Scientist: The target is a DUF4325 domain-containing protein from Treponema.

Target sequence: MEYQMDKYGTNITNEEVTSKLSNDIMKIINDTKDEIITLNFGNIKLLSTIAARSIFKPIADKYNLEKMFQRIEMLNVEKDLRVILNHALNSLVSET

Starting minibinder: MSRILEFVEEERAIAEGFLKDPKNPEFNLSEEYRRRQIAFFNEELKTGNAEERAAIREFIPLLYRAIAVLRALNQ

Folding the sequences together gives this model.
Amino acid sequence: MEYQMDKYGTNITNEEVTSKLSNDIMKIINDTKDEIITLNFGNIKLLSTIAARSIFKPIADKYNLEKMFQRIEMLNVEKDLRVILNHALNSLVSET
Amino acid sequence: MSRILEFVEEERAIAEGFLKDPKNPEFNLSEEYRRRQIAFFNEELKTGNAEERAAIREFIPLLYRAIAVLRALNQ
């Protein structure tokens, strides 16, 4: 199942956007059993480290980090976004 | 702390890491991406409080410095 990360805009830098994205993704995880949820970053222009952490932390808190990564794949993550996502996700691993 | 101040703090750490170790891919954001950051923060200046504006004004020169280093490395 593919989810478009640009659903609420191409810049993911504020709480309103991250809350909506996080809630949408959590609902899909909860409503499906074993399906992989593919997050498509293809049209994302800007992603802050804080925003990326804000999307994934509530999911990791609810489903633990290992189960979250078993259910989530990321698509079209260009080099710059990969740098940001690595910082955000590594900080989550350190906290758990 | 405001969301803008947290954003600046986190991205400053990445930019400073790059300037300290430009060959480390962990900090290597492209010139195009850093120009997107600059554009974003210039828009935030329009609505930021005094503390937020001061932080942005201090941060933007660091982004330009990172771009200058990237350009030097690509020659």

All structures and binding effects here are predicted by computation, not measured.

The binder's Ile14 rests against the target's His87. Does the I14L variant lose predicted affinity?

Colleague: Yes, it does. Leucine still meets His87, but binder Glu6 loses target Ile50, and binder Tyr33 loses target Leu81. The different branching may shift how the binder sits.

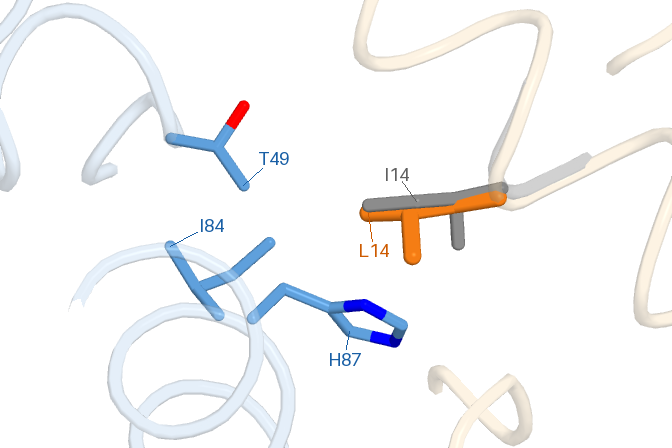
I14L near target Thr49, Ile84 and His87, with the old side chain gray, the new one orange and target residues blue. Dashes in these pictures mark polar contacts in a single prediction; only those that persist from model to model count as bonds in the text.

Scientist: Binder Arg3 forms a salt bridge with target Glu15, while Pro25, in the binder's loop, grazes target Val83. Is R3E with P25E an upgrade?

Colleague: Yes, a predicted upgrade, and it becomes the running best. Glu3 packs against target Asn14 and Glu15 and hydrogen-bonds to Glu15's backbone, while Glu25 pairs with target Lys79. These gains may outweigh the like charges now close together, though neither change is isolated.

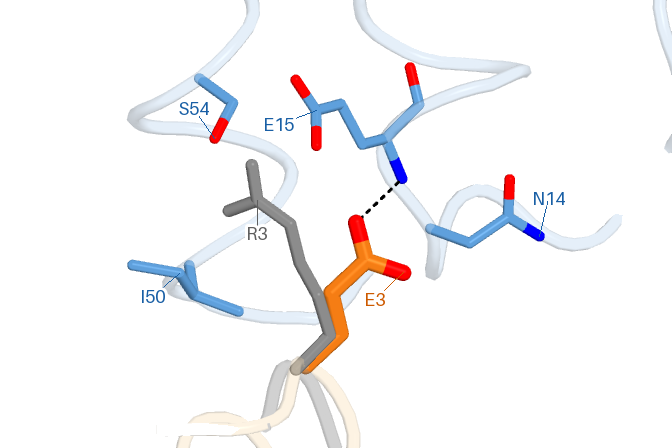
R3E near target Asn14, Glu15 and Ile50.

Scientist: In the binder's first helix, Phe7 lies against target Thr13 and Ser48, and Glu11 hydrogen-bonds to target Thr49's side chain and backbone. In which direction do F7D and E11L push binding?

Colleague: Sharply downward in the prediction, with no reliable bound arrangement. Putting charge at a packing site and removing hydrogen bonds could each be costly.

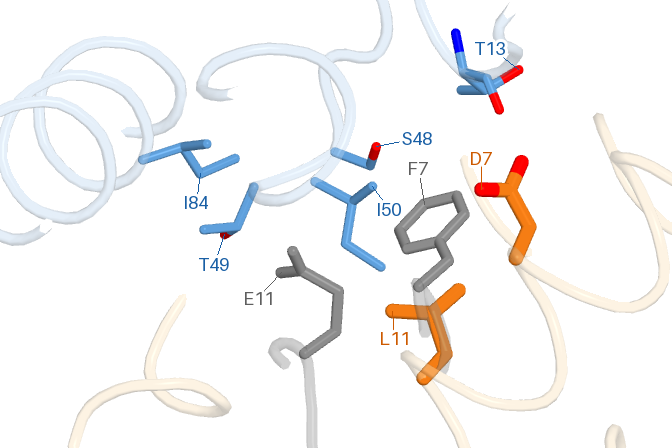
F7D and E11L near target Thr13, Ser48 and Thr49.

Scientist: Phe40, in the binder's second helix, covers target Thr13 and Leu46. Is the F40T version a better binder than the running best?

Colleague: No, it's predicted to be poorer. Threonine keeps Leu46 but loses Thr13, probably because it is too short to span them.

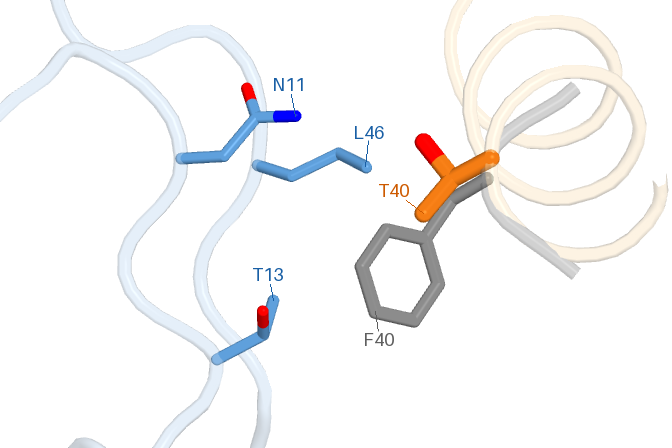
F40T near target Asn11, Thr13 and Leu46.

Scientist: Ala66, in the binder's third helix, has no consistent contact with the target. Does A66Y help or hurt?

Colleague: It hurts predicted binding. Tyrosine makes no lasting target contact either, so the interface doesn't explain the loss.

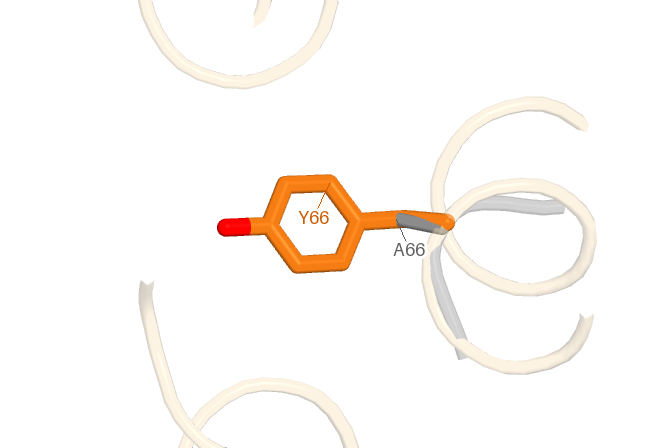
A66Y, with no target residue close enough to draw.

Scientist: What consequence does F7I have, where the binder's ring meets target Thr13 and Ser48?

Colleague: Modelled binding becomes stronger, making this the running best. Isoleucine touches the same residues. Its compact hydrophobic shape may fit better, though the contacts alone don't show why.

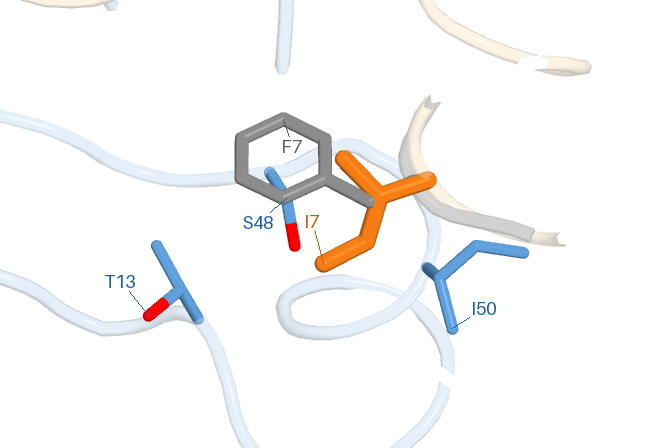
F7I near target Thr13, Ser48 and Ile50.

Scientist: Binder Glu10 touches target Ile50 and forms a salt bridge with target Arg53. Binder Asn28 hydrogen-bonds through its backbone to target Lys79. Does the variant with E10G and N28E lose affinity?

Colleague: No, it gains predicted affinity, and both changes join the running best. Gly10 gives up those contacts and just brushes target Thr49, while Glu28 forms a salt bridge with Lys79. That pairing may help, but the changes' separate effects are unknown.

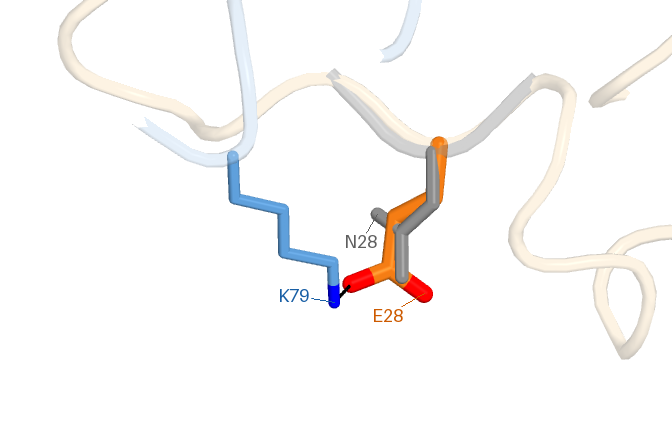
N28E near target Lys79.

Scientist: Binder Glu3 touches target Asn14 and bonds to target Glu15's backbone, while binder Phe40 still covers target Thr13 and Leu46. Is E3M with F40I an upgrade?

Colleague: No, it's a large predicted downgrade. Met3 packs against Asn14 and Glu15, removing the like-charge pairing but also the hydrogen bond. Ile40 only skims target Asn11, Thr13 and Leu46. Either loss could matter.

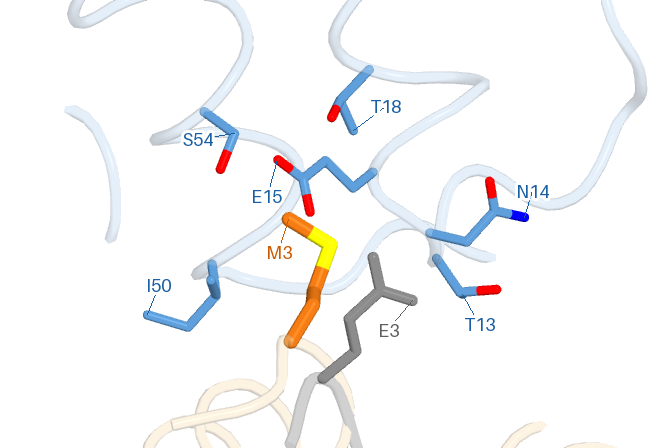
E3M near target Asn14, Glu15 and Ile50.

Scientist: In which direction does F40I alone push binding, replacing that ring over target Thr13 and Leu46?

Colleague: Steeply downward, by prediction, so it could account for the previous loss without E3M. Isoleucine holds Leu46 but not Thr13. As with threonine, a smaller side chain seems unable to replace the broad ring.

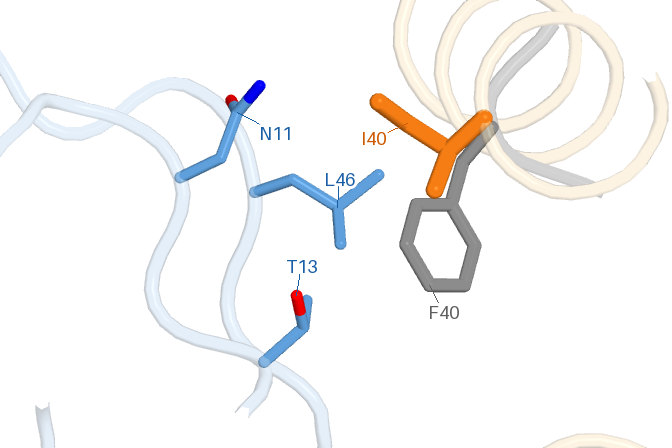
F40I near target Asn11, Thr13 and Leu46.

Scientist: Binder Ile14 touches target His87, and binder Glu28 pairs with target Lys79. Do I14F and E28H make a better binder than the running best?

Colleague: No, a much poorer one in the model. Phe14 reaches target Val83 as well as His87, while His28 loses the salt bridge and grazes target Asp80 and Val83. Binder Glu26 and Phe27 lose His87, and binder Ile7 loses target Ser48. The larger ring may crowd the loop, though it isn't tested alone.

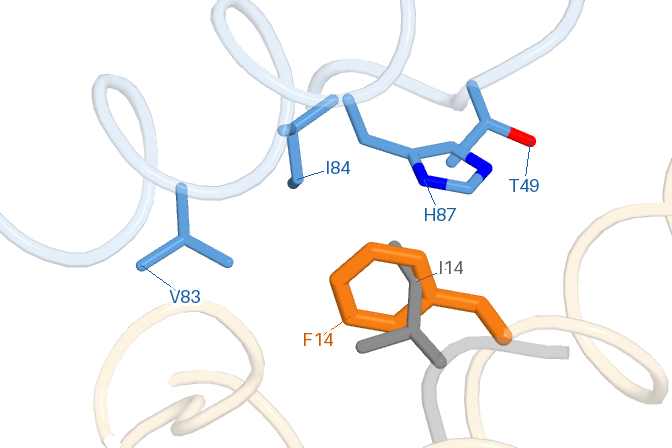
I14F near target Val83, Ile84 and His87.

Scientist: Binder Glu6 lies against target Ile50. Does E6Q help or hurt when combined with E28L, which replaces target Lys79's partner?

Colleague: Neither; predicted binding is about the same, and the running best stays. Gln6 keeps the Ile50 contact, while Leu28 only brushes target Asp80 and Val83. The salt bridge therefore looks dispensable, unless E6Q offsets its loss.

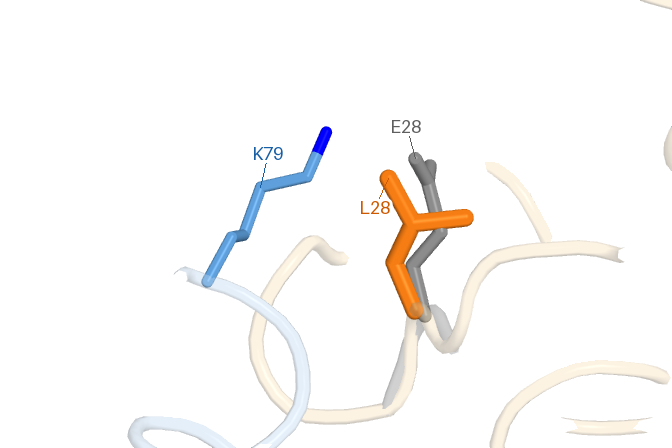
E28L near target Lys79.

Scientist: Binder Glu26 hydrogen-bonds through its backbone to target His87. What consequence does E26A have together with E28Y, again at target Lys79's partner?

Colleague: Computed binding becomes weaker. Ala26 keeps the backbone bond, while Tyr28 makes only glancing contact with target Lys79, Asp80 and Val83. Since leucine is tolerated there alongside E6Q, the missing salt bridge may not explain this. Tyrosine's bulk or the loss of Glu26's side chain could contribute.

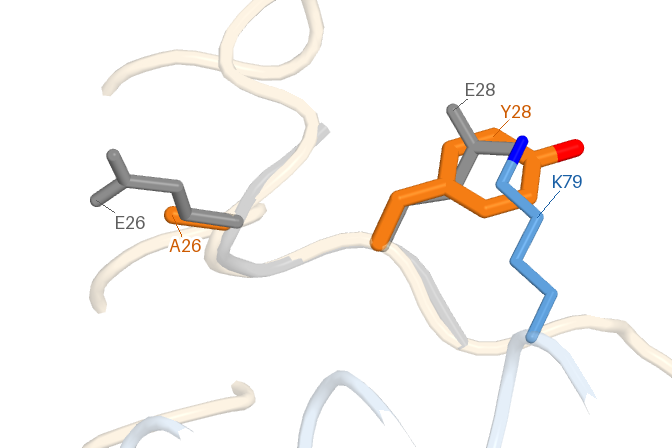
E28Y and E26A, with target Lys79.

Scientist: Binder Ile7 meets target Thr13 and Ser48, and binder Ile14 meets target His87. Does the variant with I7H and I14L lose affinity?

Colleague: Yes, predicted affinity falls. His7 keeps the same partners and Leu14 adds target Val83, but binder Tyr33 loses target Ile84. I14L is also unfavorable alone in the starting design, so histidine need not be responsible.

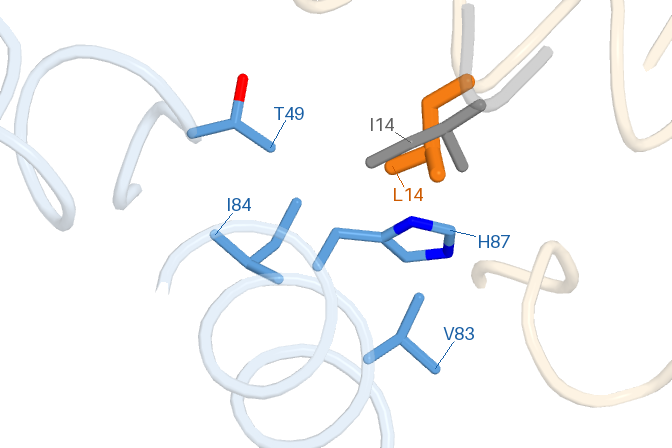
I14L near target Val83, Ile84 and His87.

Scientist: Binder Phe27 also leans on target His87. Is F27L an upgrade when paired with I7L, beside target Thr13 and Ser48?

Colleague: No, the prediction is a large downgrade. Both leucines retain their partners, though binder Tyr33 again loses target Ile84. Side-chain shape may matter beyond being hydrophobic, but the contacts don't readily explain so large a drop.

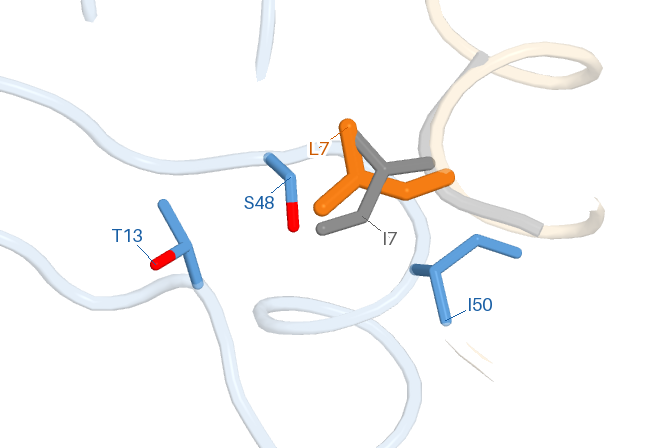
I7L near target Thr13, Ser48 and Ile50.

Scientist: Binder Glu11 bonds to target Thr49, and binder Phe40 spans target Thr13 and Leu46. In which direction do E11Y and F40L push binding?

Colleague: Far downward in the model. Tyr11 still hydrogen-bonds to Thr49 and touches target Ile84, but the bond to Thr49's backbone disappears. Leu40 keeps both partners with a smaller surface. The missing bond and the missing ring are both plausible causes.

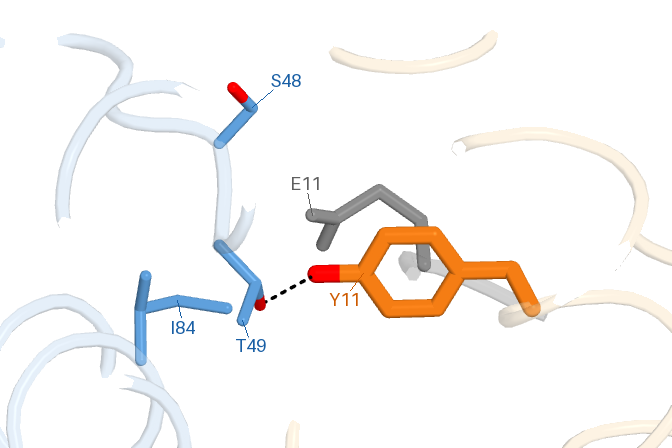
E11Y near target Ser48, Thr49 and Ile84.

Scientist: Binder Tyr33 nestles among target Leu46, Asp80, Leu81 and Ile84 and hydrogen-bonds to target Leu47's backbone. Binder Gln37 grazes Leu46. Is the version with Y33M and Q37Y a better binder?

Colleague: No, it's predicted to be poorer. Tyr37 takes over the Leu46 contact and the Leu47 bond, but Met33 touches only Asp80. The relocated tyrosine apparently cannot make up for the lost packing against Leu81 and Ile84.

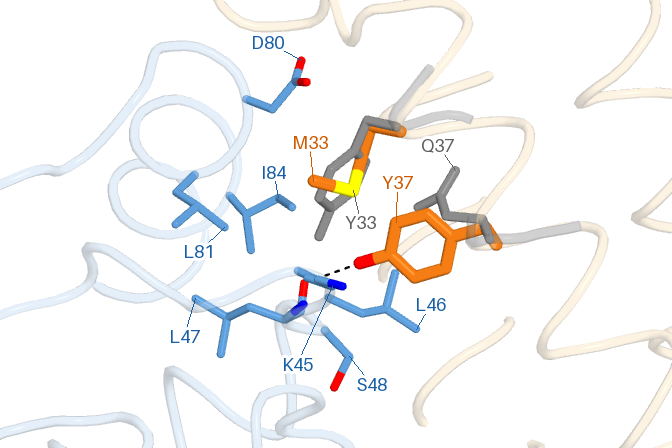
Y33M and Q37Y near target Leu46, Leu47, Asp80, Leu81 and Ile84.

Scientist: Does E11R help or hurt, replacing the binder glutamate that bonds to target Thr49?

Colleague: It badly hurts predicted binding, and no dependable bound structure emerges. Glutamate can accept hydrogen bonds from a backbone amide and a threonine hydroxyl, whereas arginine's longer, positive side chain is a donor. That mismatch is a likely cause.

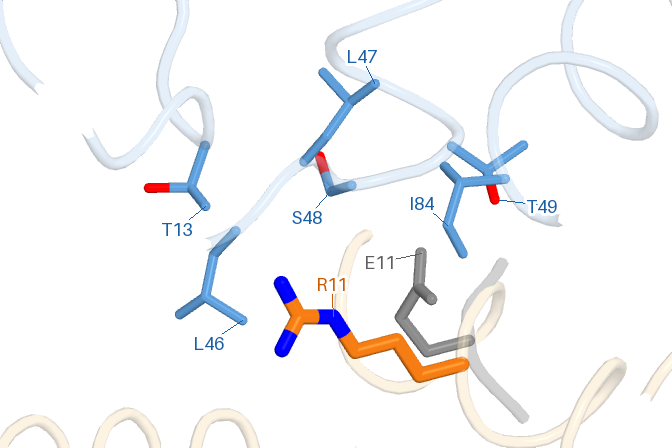
E11R near target Ser48, Thr49 and Ile84.

Scientist: Which design comes out best overall?

Colleague: The one carrying R3E, F7I, E10G, P25E and N28E. It is predicted to bind far better than the start, with a confidently modelled interface.

Final sequence: MSEILEIVEGERAIAEGFLKDPKNEEFELSEEYRRRQIAFFNEELKTGNAEERAAIREFIPLLYRAIAVLRALNQ

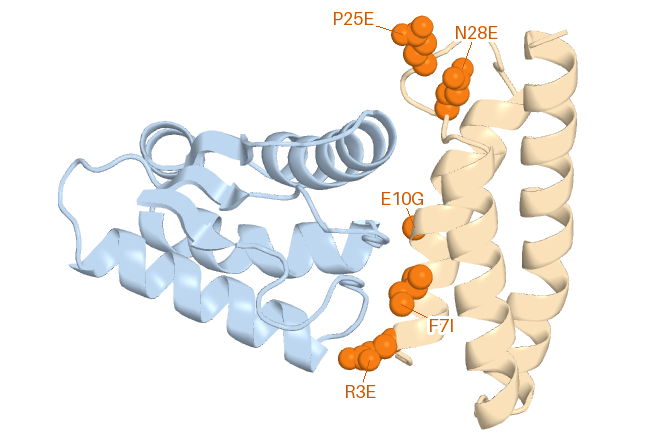
The final complex, with the target pale blue, the binder pale orange and side chains that differ from the start as orange spheres.

Scientist: What does this target want from a binder?

Colleague: The predictions favor glutamate at binder position 11, bonding to target Thr49, and phenylalanine at 40, covering target Thr13 and Leu46. They favor tyrosine at 33, combining hydrophobic packing with a bond to target Leu47's backbone, and isoleucine at 7 and 14, against target Thr13 and Ser48 and target His87 respectively.

Around these, the best design keeps binder Phe27 against target His87, binder Leu29 against target Val83 and Ile84, binder Ser30 bonded to target Asp80, and binder Arg36 bonded to target Lys45's backbone, though none is tested alone. Glutamates at binder positions 3, 25 and 28 and glycine at 10 arrive in favorable pairs, but the salt bridge to target Lys79 appears optional.

The predictions argue against arginine at binder position 11, smaller side chains at 40, leucine at 14 and tyrosine at 66, and more tentatively against a ring at 14 or moving the tyrosine from 33. Even a replacement that touches the same target residues can weaken predicted binding.